# Reading a minibinder's interface with a DUF4440 protein

The starting design is a 65-residue minibinder that lays its first strand across a DUF4440 domain-containing protein from Flavobacteriaceae, at a site made largely of loops. All structures and binding outcomes here are computed rather than measured.

Target sequence: MKKQSLILISTVLFSFGCFAQKITTKDSLKITKSIKSVIDNFENIDYKKFESISISEIYCIICNGTKDSKLDPYVISRKDFFENHLKTIKDFESWKRAAKSEEIKLILEKNKRSDITVYLTTWKKDELTKGHEGEQLGLYFKKRNGKYLFAGIETIP

Starting binder sequence: MKVIDVRIRSFLRQDDDGNPYELYEIYLLTDDGEIYVARLFLPPGSKEEAAREIQAKVAEAKASL

Modelled complex:
Amino acid sequence: MKKQSLILISTVLFSFGCFAQKITTKDSLKITKSIKSVIDNFENIDYKKFESISISEIYCIICNGTKDSKLDPYVISRKDFFENHLKTIKDFESWKRAAKSEEIKLILEKNKRSDITVYLTTWKKDELTKGHEGEQLGLYFKKRNGKYLFAGIETIP
Amino acid sequence: MKVIDVRIRSFLRQDDDGNPYELYEIYLLTDDGEIYVARLFLPPGSKEEAAREIQAKVAEAKASL
Repeated sequence: MKKQSLILISTVLFSFGCFAQKITTKDSLKITKSIKSVIDNFENIDYKKFESISISEIYCIICNGTKDSKLDPYVISRKDFFENHLKTIKDFESWKRAAKSEEIKLILEKNKRSDITVYLTTWKKDELTKGHEGEQLGLYFKKRNGKYLFAGIETIP
Repeated sequence: MKVIDVRIRSFLRQDDDGNPYELYEIYLLTDDGEIYVARLFLPPGSKEEAAREIQAKVAEAKASL
């Protein structure tokens, strides 16, 4: 029985490494439904539905933000986002490409703006022109009462 | 000095009046380091026009090296 202690030590160390952050099947289905609900609301504009799928304040770096230095300058109310920005964003080429994108990346690391971030590829590397690094559309979601609610939008390289 | 690569990053933004624009940042990677070439602020929607303007700026920058 002399080698069992070495096996147990290796197993314990490997077990700590096996808890890499992964999304559960249940949460994967929930976030997928939330993504589709957001995209559908851009196509079938309805504030009552938008209110049910989003949080009350939306991060929107592509919108007008406040200039108050004590607040996040890109956070606007859900109502302001819906009334003043949703139609404009819907007409962007970035949005149209994101809505059709088959390249979806989930970022599970929480931050102050999101509990899960969804990146949708809008341009692949070099697609726009040689040397372009590509572009992603990001959708932020926060988990509230077991639901993933839309919490923000951005574009990144 | 020799240009090894071109790097372009893009972002969708709004100006202070709420008008959307696309921001392009253009760099040349050389054997002596990275050179920041230009920023372009373009109306959204015409990526073909943006590509043409980016290529013109790249060519101008290479020619001035």

The binder's Ile8 pairs backbone to backbone with target Gly131 and Glu133. Further along the strand, Leu12 rests against target Ile62, Phe92 and Thr155, and Gln14 reaches the target loop around Cys63. From the binder's helix, Lys47 and Gln55 meet target Leu128 and Thr129, respectively.

Each round edits the running best, initially this design, and is judged against it. Edited residues always belong to the binder.

## The first strand and its surroundings

Round 1. Does predicted binding get worse or better with tyrosine in place of Ile8 and phenylalanine in place of Gln14?

Result: Far worse, most likely. No reliable bound arrangement emerges. Phenylalanine cannot make glutamine's side-chain hydrogen bonds, and tyrosine may crowd the backbone pairing, so either edit could be responsible.

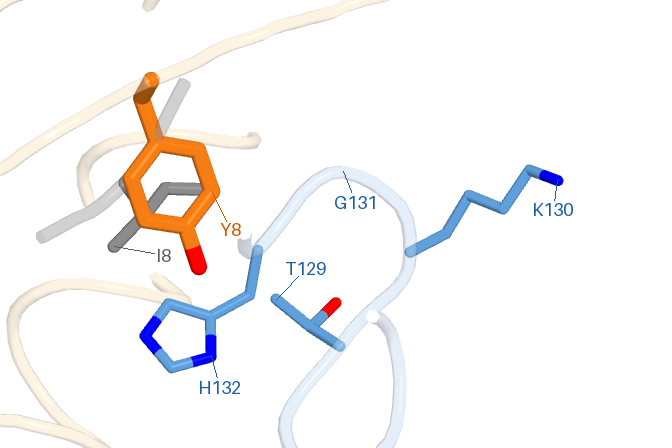
Tyrosine in place of Ile8, with the old side chain gray, the new one orange, and target Thr129, Lys130, Gly131 and His132 blue. Each close-up shows one of several predicted models, with close polar atoms joined by dashes; the discussion ignores those that don't recur across predictions.

Round 2. What happens to predicted affinity with lysine in place of Gln14 and leucine in place of Ala51?

Result: It falls sharply. The binder cannot be placed with confidence. Gln14's hydrogen bonds to the backbone of target Ile62 and Asn64 may be missed, or leucine may be too bulky where alanine only grazes the target.

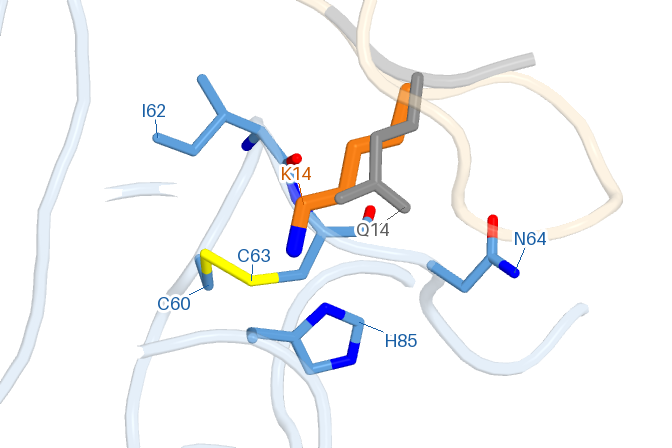
Lysine in place of Gln14, overlaid on the earlier pose near target Ile62, Cys63 and Asn64.

Round 3. Is glutamate in place of both Asp16 and Pro20 an upgrade or a downgrade?

Result: A large predicted downgrade. The edits alter a salt bridge to target Lys67 and a contact with target Phe92, and the binding position becomes uncertain. A charged glutamate plausibly suits that aromatic ring less than proline does.

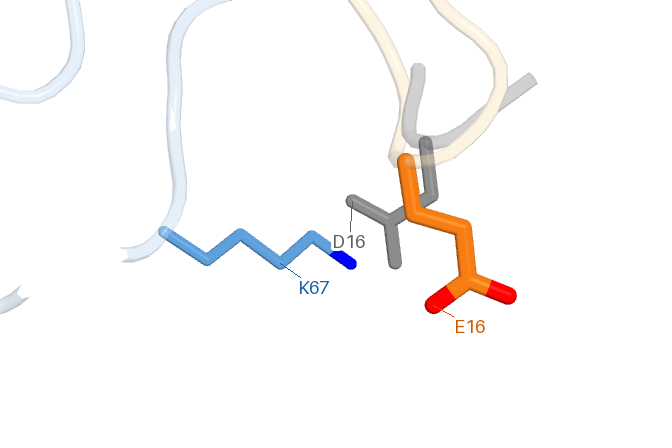
Glutamate in place of Asp16, overlaid on the earlier pose near target Lys67.

Round 4. Quick check on arginine in place of Val6 and glutamate in place of Phe11: gain, loss, or wash?

Result: A heavy predicted loss. No convincing complex forms. Val6 only brushes the target, whereas Phe11 lies against target Pro157, a ring-to-ring contact that glutamate is unlikely to replace.

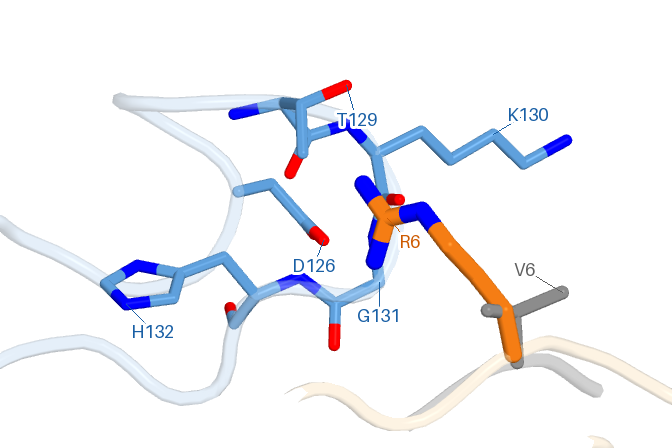
Arginine in place of Val6, overlaid on the earlier pose near target Asp126, Lys130 and Gly131.

Round 5. Is modelled binding worse or better with lysine in place of Arg7 and tyrosine in place of Ser10?

Result: Much worse, most likely. Lysine meets target Glu133, and tyrosine trades serine's hydrogen bonds to target His132 and Glu135 for one to Ser94. Binder Ile8 loses its backbone pairing, suggesting that the large ring pries the strand away.

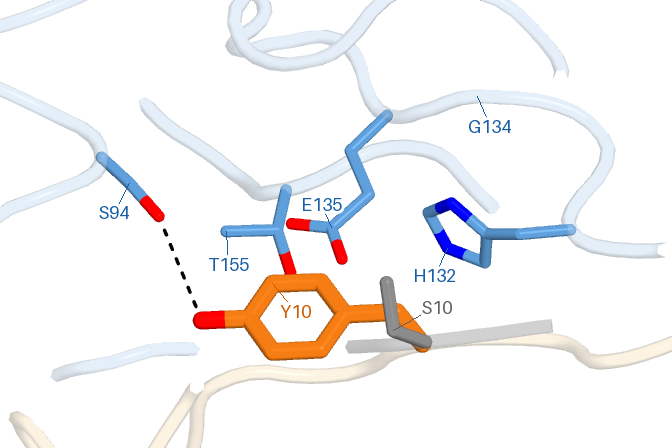
Tyrosine in place of Ser10, with target Ser94, His132, Glu135 and Thr155.

Round 6. What happens to computed affinity with aspartate in place of Ile8 and asparagine in place of Gly18?

Result: It falls steeply. The binder finds no dependable position. Aspartate puts a charge where isoleucine nestles against target Gly131 and His132, while losing glycine near target Asn64 could strain the binder's backbone.

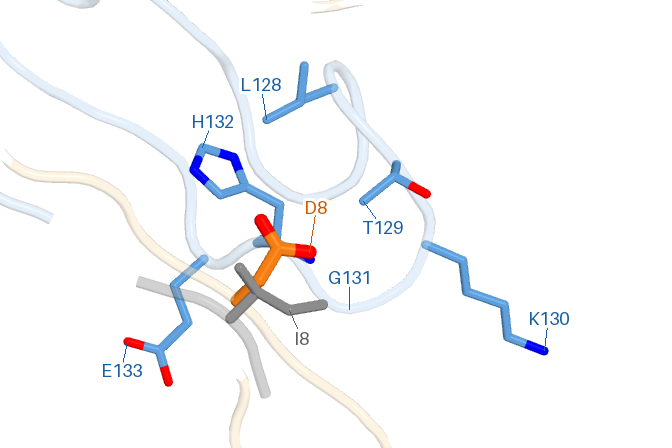
Aspartate in place of Ile8, overlaid on the earlier pose near target Gly131, His132 and Glu133.

Round 7. Is glutamine in place of Arg7, with leucine in place of Gln55, an upgrade or a downgrade?

Result: A severe downgrade is expected. The bound geometry is unresolved. Arg7 makes only glancing contact to begin with, but Gln55 hydrogen-bonds to target Thr129, which leucine's side chain cannot do.

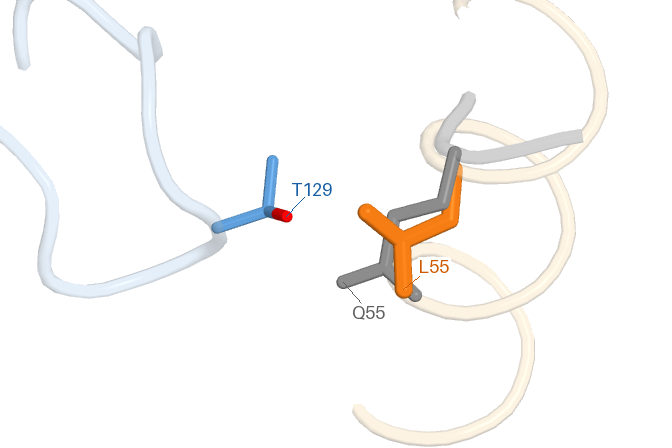
Leucine in place of Gln55, overlaid on the earlier pose near target Thr129.

Round 8. Proline in place of Ser10 and leucine in place of Asp16: gain, loss, or wash?

Result: A large computed loss. No trustworthy placement remains. The edits remove the groups that bond to target His132, Glu135 and Lys67, and proline may also distort the strand.

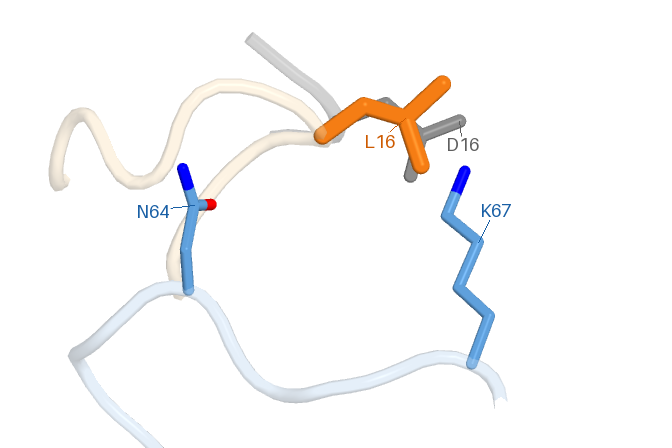
Leucine in place of Asp16, overlaid on the earlier pose near target Asn64 and Lys67.

## The strand's middle and the flanking helix and loop

Round 9. Does predicted binding get worse or better with isoleucine in place of Arg13 and phenylalanine in place of Ala51?

Result: Far worse, most likely. Phenylalanine gains packing against target Leu128 and Thr129, but isoleucine only skims target Ile61, where arginine rests. Binder Gln14 also switches backbone partners, hinting at a disturbed fit along that loop.

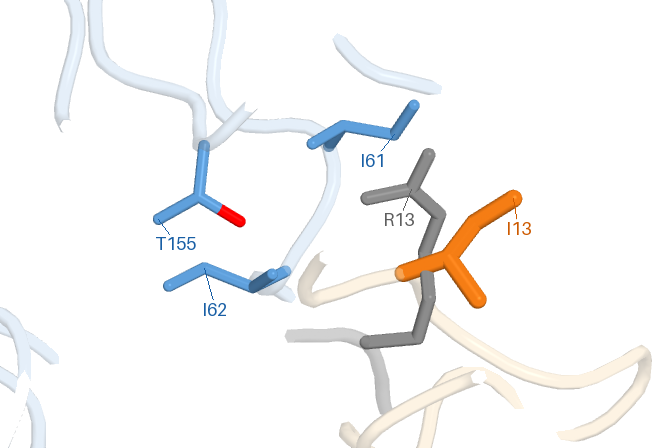
Isoleucine in place of Arg13, with target Ile61, Ile62 and Thr155.

Round 10. What happens to predicted affinity with tryptophan in place of Phe11 and leucine in place of Pro44?

Result: It rises. Tryptophan keeps the contact with target Pro157, and leucine reaches target Phe92 from a loop position that previously had no steady partner. Either the broader ring or the added nonpolar contact could help. Both edits enter the running best.

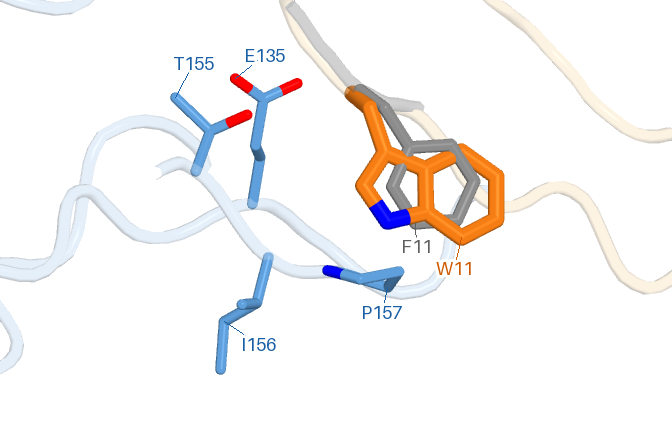
Tryptophan in place of Phe11, with target Glu135, Thr155, Ile156 and Pro157.

Round 11. Is tyrosine in place of Gln14, with isoleucine in place of Tyr24, an upgrade or a downgrade?

Result: A major predicted downgrade. The binder no longer settles convincingly. As in round 1, a ring may fit poorly beside target Ile62 and Cys63, though Tyr24's packing against target Leu128 is also at stake.

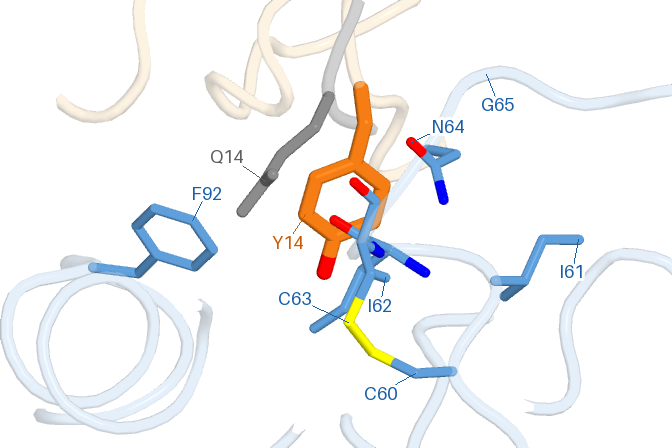
Tyrosine in place of Gln14, overlaid on the earlier pose near target Ile62, Cys63, Asn64 and Phe92.

Round 12. Quick check on valine in place of Arg9 and leucine in place of Gln55: gain, loss, or wash?

Result: A large modelled loss. Valine still touches target Glu133 and Pro157 but lacks arginine's salt bridge to Glu133. Leucine gives up hydrogen bonds to target Thr129 and the Lys130 backbone. These polar links probably supply something that nonpolar contact cannot.

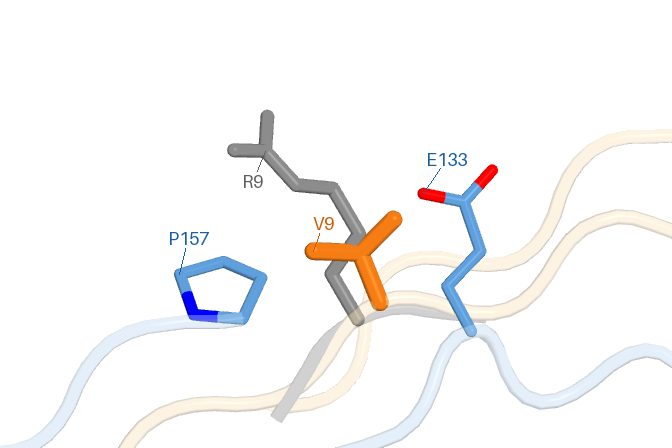
Valine in place of Arg9, with target Glu133 and Pro157.

Round 13. Is computed binding worse or better with glutamine in place of Trp11 and leucine in place of Tyr21?

Result: Much worse, most likely. Glutamine scarcely reaches target Pro157, consistent with a preference for a broad ring there. Binder position 21 has no lasting target contact in either form, although its edit could affect the fold.

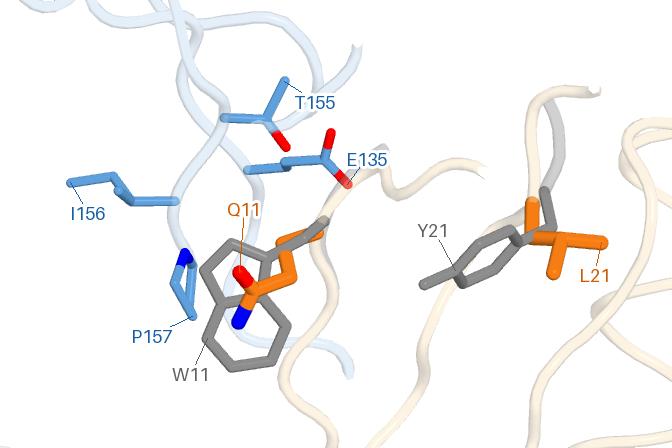
Glutamine in place of Trp11 and leucine in place of Tyr21, with the old binder overlaid on the new pose near target Thr155 and Pro157.

Round 14. What happens to modelled affinity with tyrosine in place of Leu44 and leucine in place of Ala51?

Result: It falls. Tyrosine stays against target Phe92 and adds a hydrogen bond to the Glu93 backbone, while leucine presses on target Leu128 and Thr129. Yet binder Tyr24 loses its packing and Gln55 its hydrogen bonds, so the added bulk may displace more useful contacts.

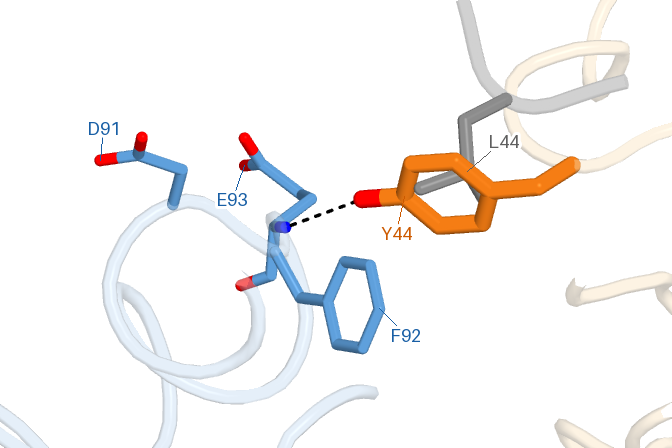
Tyrosine in place of Leu44, with target Asp91, Phe92 and Glu93.

## Around the target's Ile61 loop and the binder's outer positions

Round 15. Is glutamine in place of Val6, with valine in place of Arg13, an upgrade or a downgrade?

Result: A steep predicted downgrade. Glutamine gains a hydrogen bond to the target's Lys130 backbone, but valine loses touch with target Ile61. Binder Leu12 also lets go of target Phe92 and its hydrogen bond to Thr155, suggesting a loosened strand.

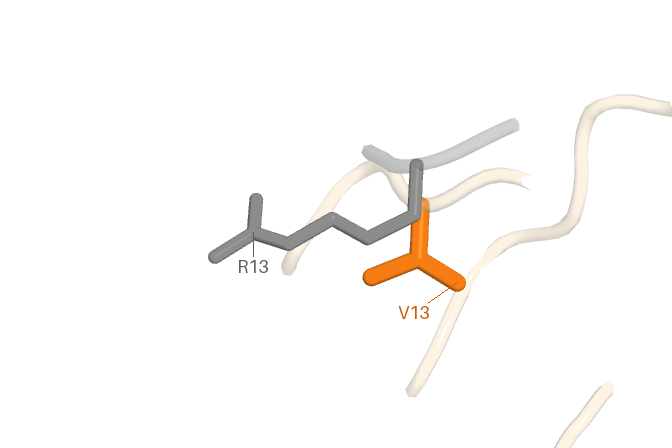
Valine in place of Arg13, with the old binder overlaid on the new pose and no target residue close enough to draw.

Round 16. Glutamine in place of Ser10 and isoleucine in place of Leu12: gain, loss, or wash?

Result: A predicted loss. Glutamine keeps serine's hydrogen-bond partners, but isoleucine leaves target Phe92 and Thr155 for Ile61. The binder shifts, and its Arg9 and Trp11 come off target Pro157. Either greater length or altered branching could unseat the strand.

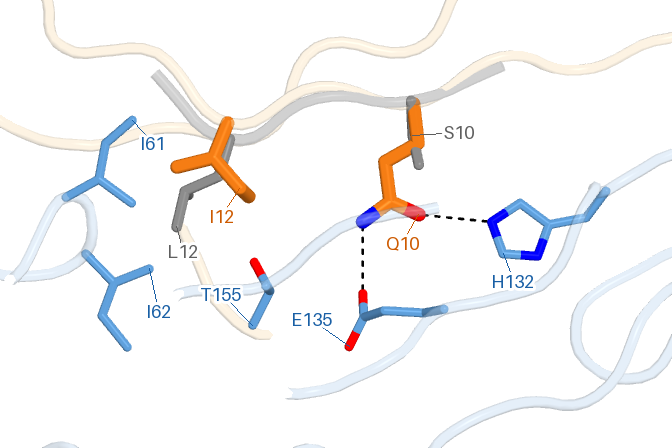
Isoleucine in place of Leu12 and glutamine in place of Ser10, with the old binder overlaid on the new pose near target Ile61, His132, Glu135 and Thr155.

Round 17. Does predicted binding get worse or better with lysine in place of Arg13 and phenylalanine in place of Ala51?

Result: Far worse, most likely. Lysine preserves the charge but only grazes target Ile61. Phenylalanine meets target Thr129, while binder Gln55 loses its bond to the target's Lys130 backbone. Weaker loop packing and crowding at the helix are both plausible causes.

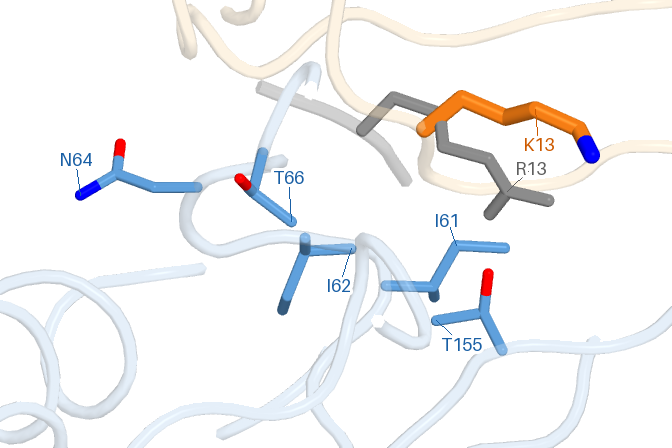
Lysine in place of Arg13, with target Ile61, Ile62 and Asn64.

Round 18. What happens to computed affinity with arginine in place of Gln14 and histidine in place of Ala50?

Result: It rises. Arginine keeps the hydrogen bond to the target's Ile62 backbone and extends the packing from Ile62 and Cys63 to Asn64. Histidine has no steady target contact, making arginine the likelier contributor, though neither is tested alone. The gain comes despite binder Glu22 approaching the similarly charged target Glu135. Both edits join the running best.

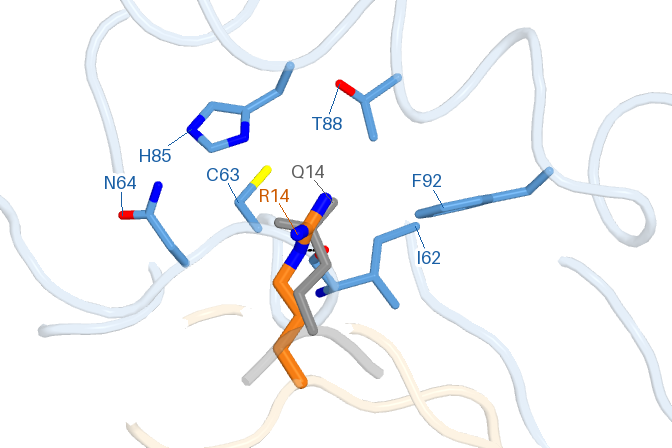
Arginine in place of Gln14, with target Ile62, Cys63, Asn64 and His85.

Round 19. Is arginine in place of Lys2, with valine in place of Ala61, an upgrade or a downgrade?

Result: Neither; the prediction is roughly a sideways move. Neither position holds a steady target contact before or after, which may explain the indifference. The running best stays unchanged.

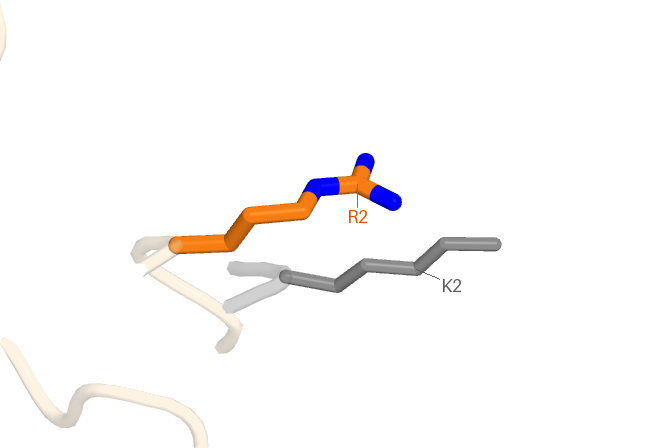
Arginine in place of Lys2, with no target residue close enough to draw.

## The whole interface

The overall best is the round 18 design, predicted to bind far better than the start. It carries tryptophan in place of Phe11, arginine in place of Gln14, leucine in place of Pro44 and histidine in place of Ala50.

Final binder sequence: MKVIDVRIRSWLRRDDDGNPYELYEIYLLTDDGEIYVARLFLPLGSKEEHAREIQAKVAEAKASL

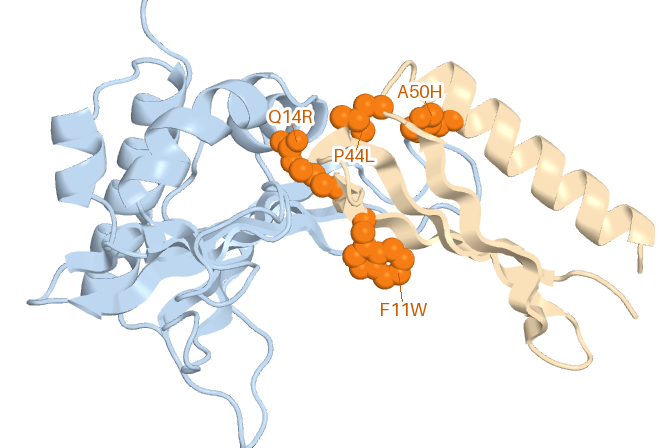
The final complex, with the target pale blue, the binder pale orange and the side chains that differ from the start as orange spheres.

Because the edits come in pairs, preferences at single positions are inferences. The predictions favor a binder whose first strand stays closely seated. Its Ile8 pairs with the target backbone at Gly131 and Glu133, its Arg9 offers positive charge to target Glu133, and its small, polar Ser10 bonds to target His132 and Glu135. An aromatic ring at binder position 11 covers target Pro157, while leucines at binder positions 12 and 44 meet target Phe92.

Along the target's Ile61 to Asn64 loop, the predictions favor arginine at binder positions 13 and 14. Reach and shape may matter more than charge alone, since variants with lysine at either position fare badly. On the binder's helix, they favor a small Ala51 and a hydrogen-bonding Gln55 beside target Thr129, with binder Tyr24 and Lys47 resting against target Leu128.

The predictions discourage rings at binder positions 10 and 14, short branched side chains at 13, bulk at 51, and nonpolar replacements at 9 and 55. Added contacts are favored when they leave the strand seated and its supporting polar links intact.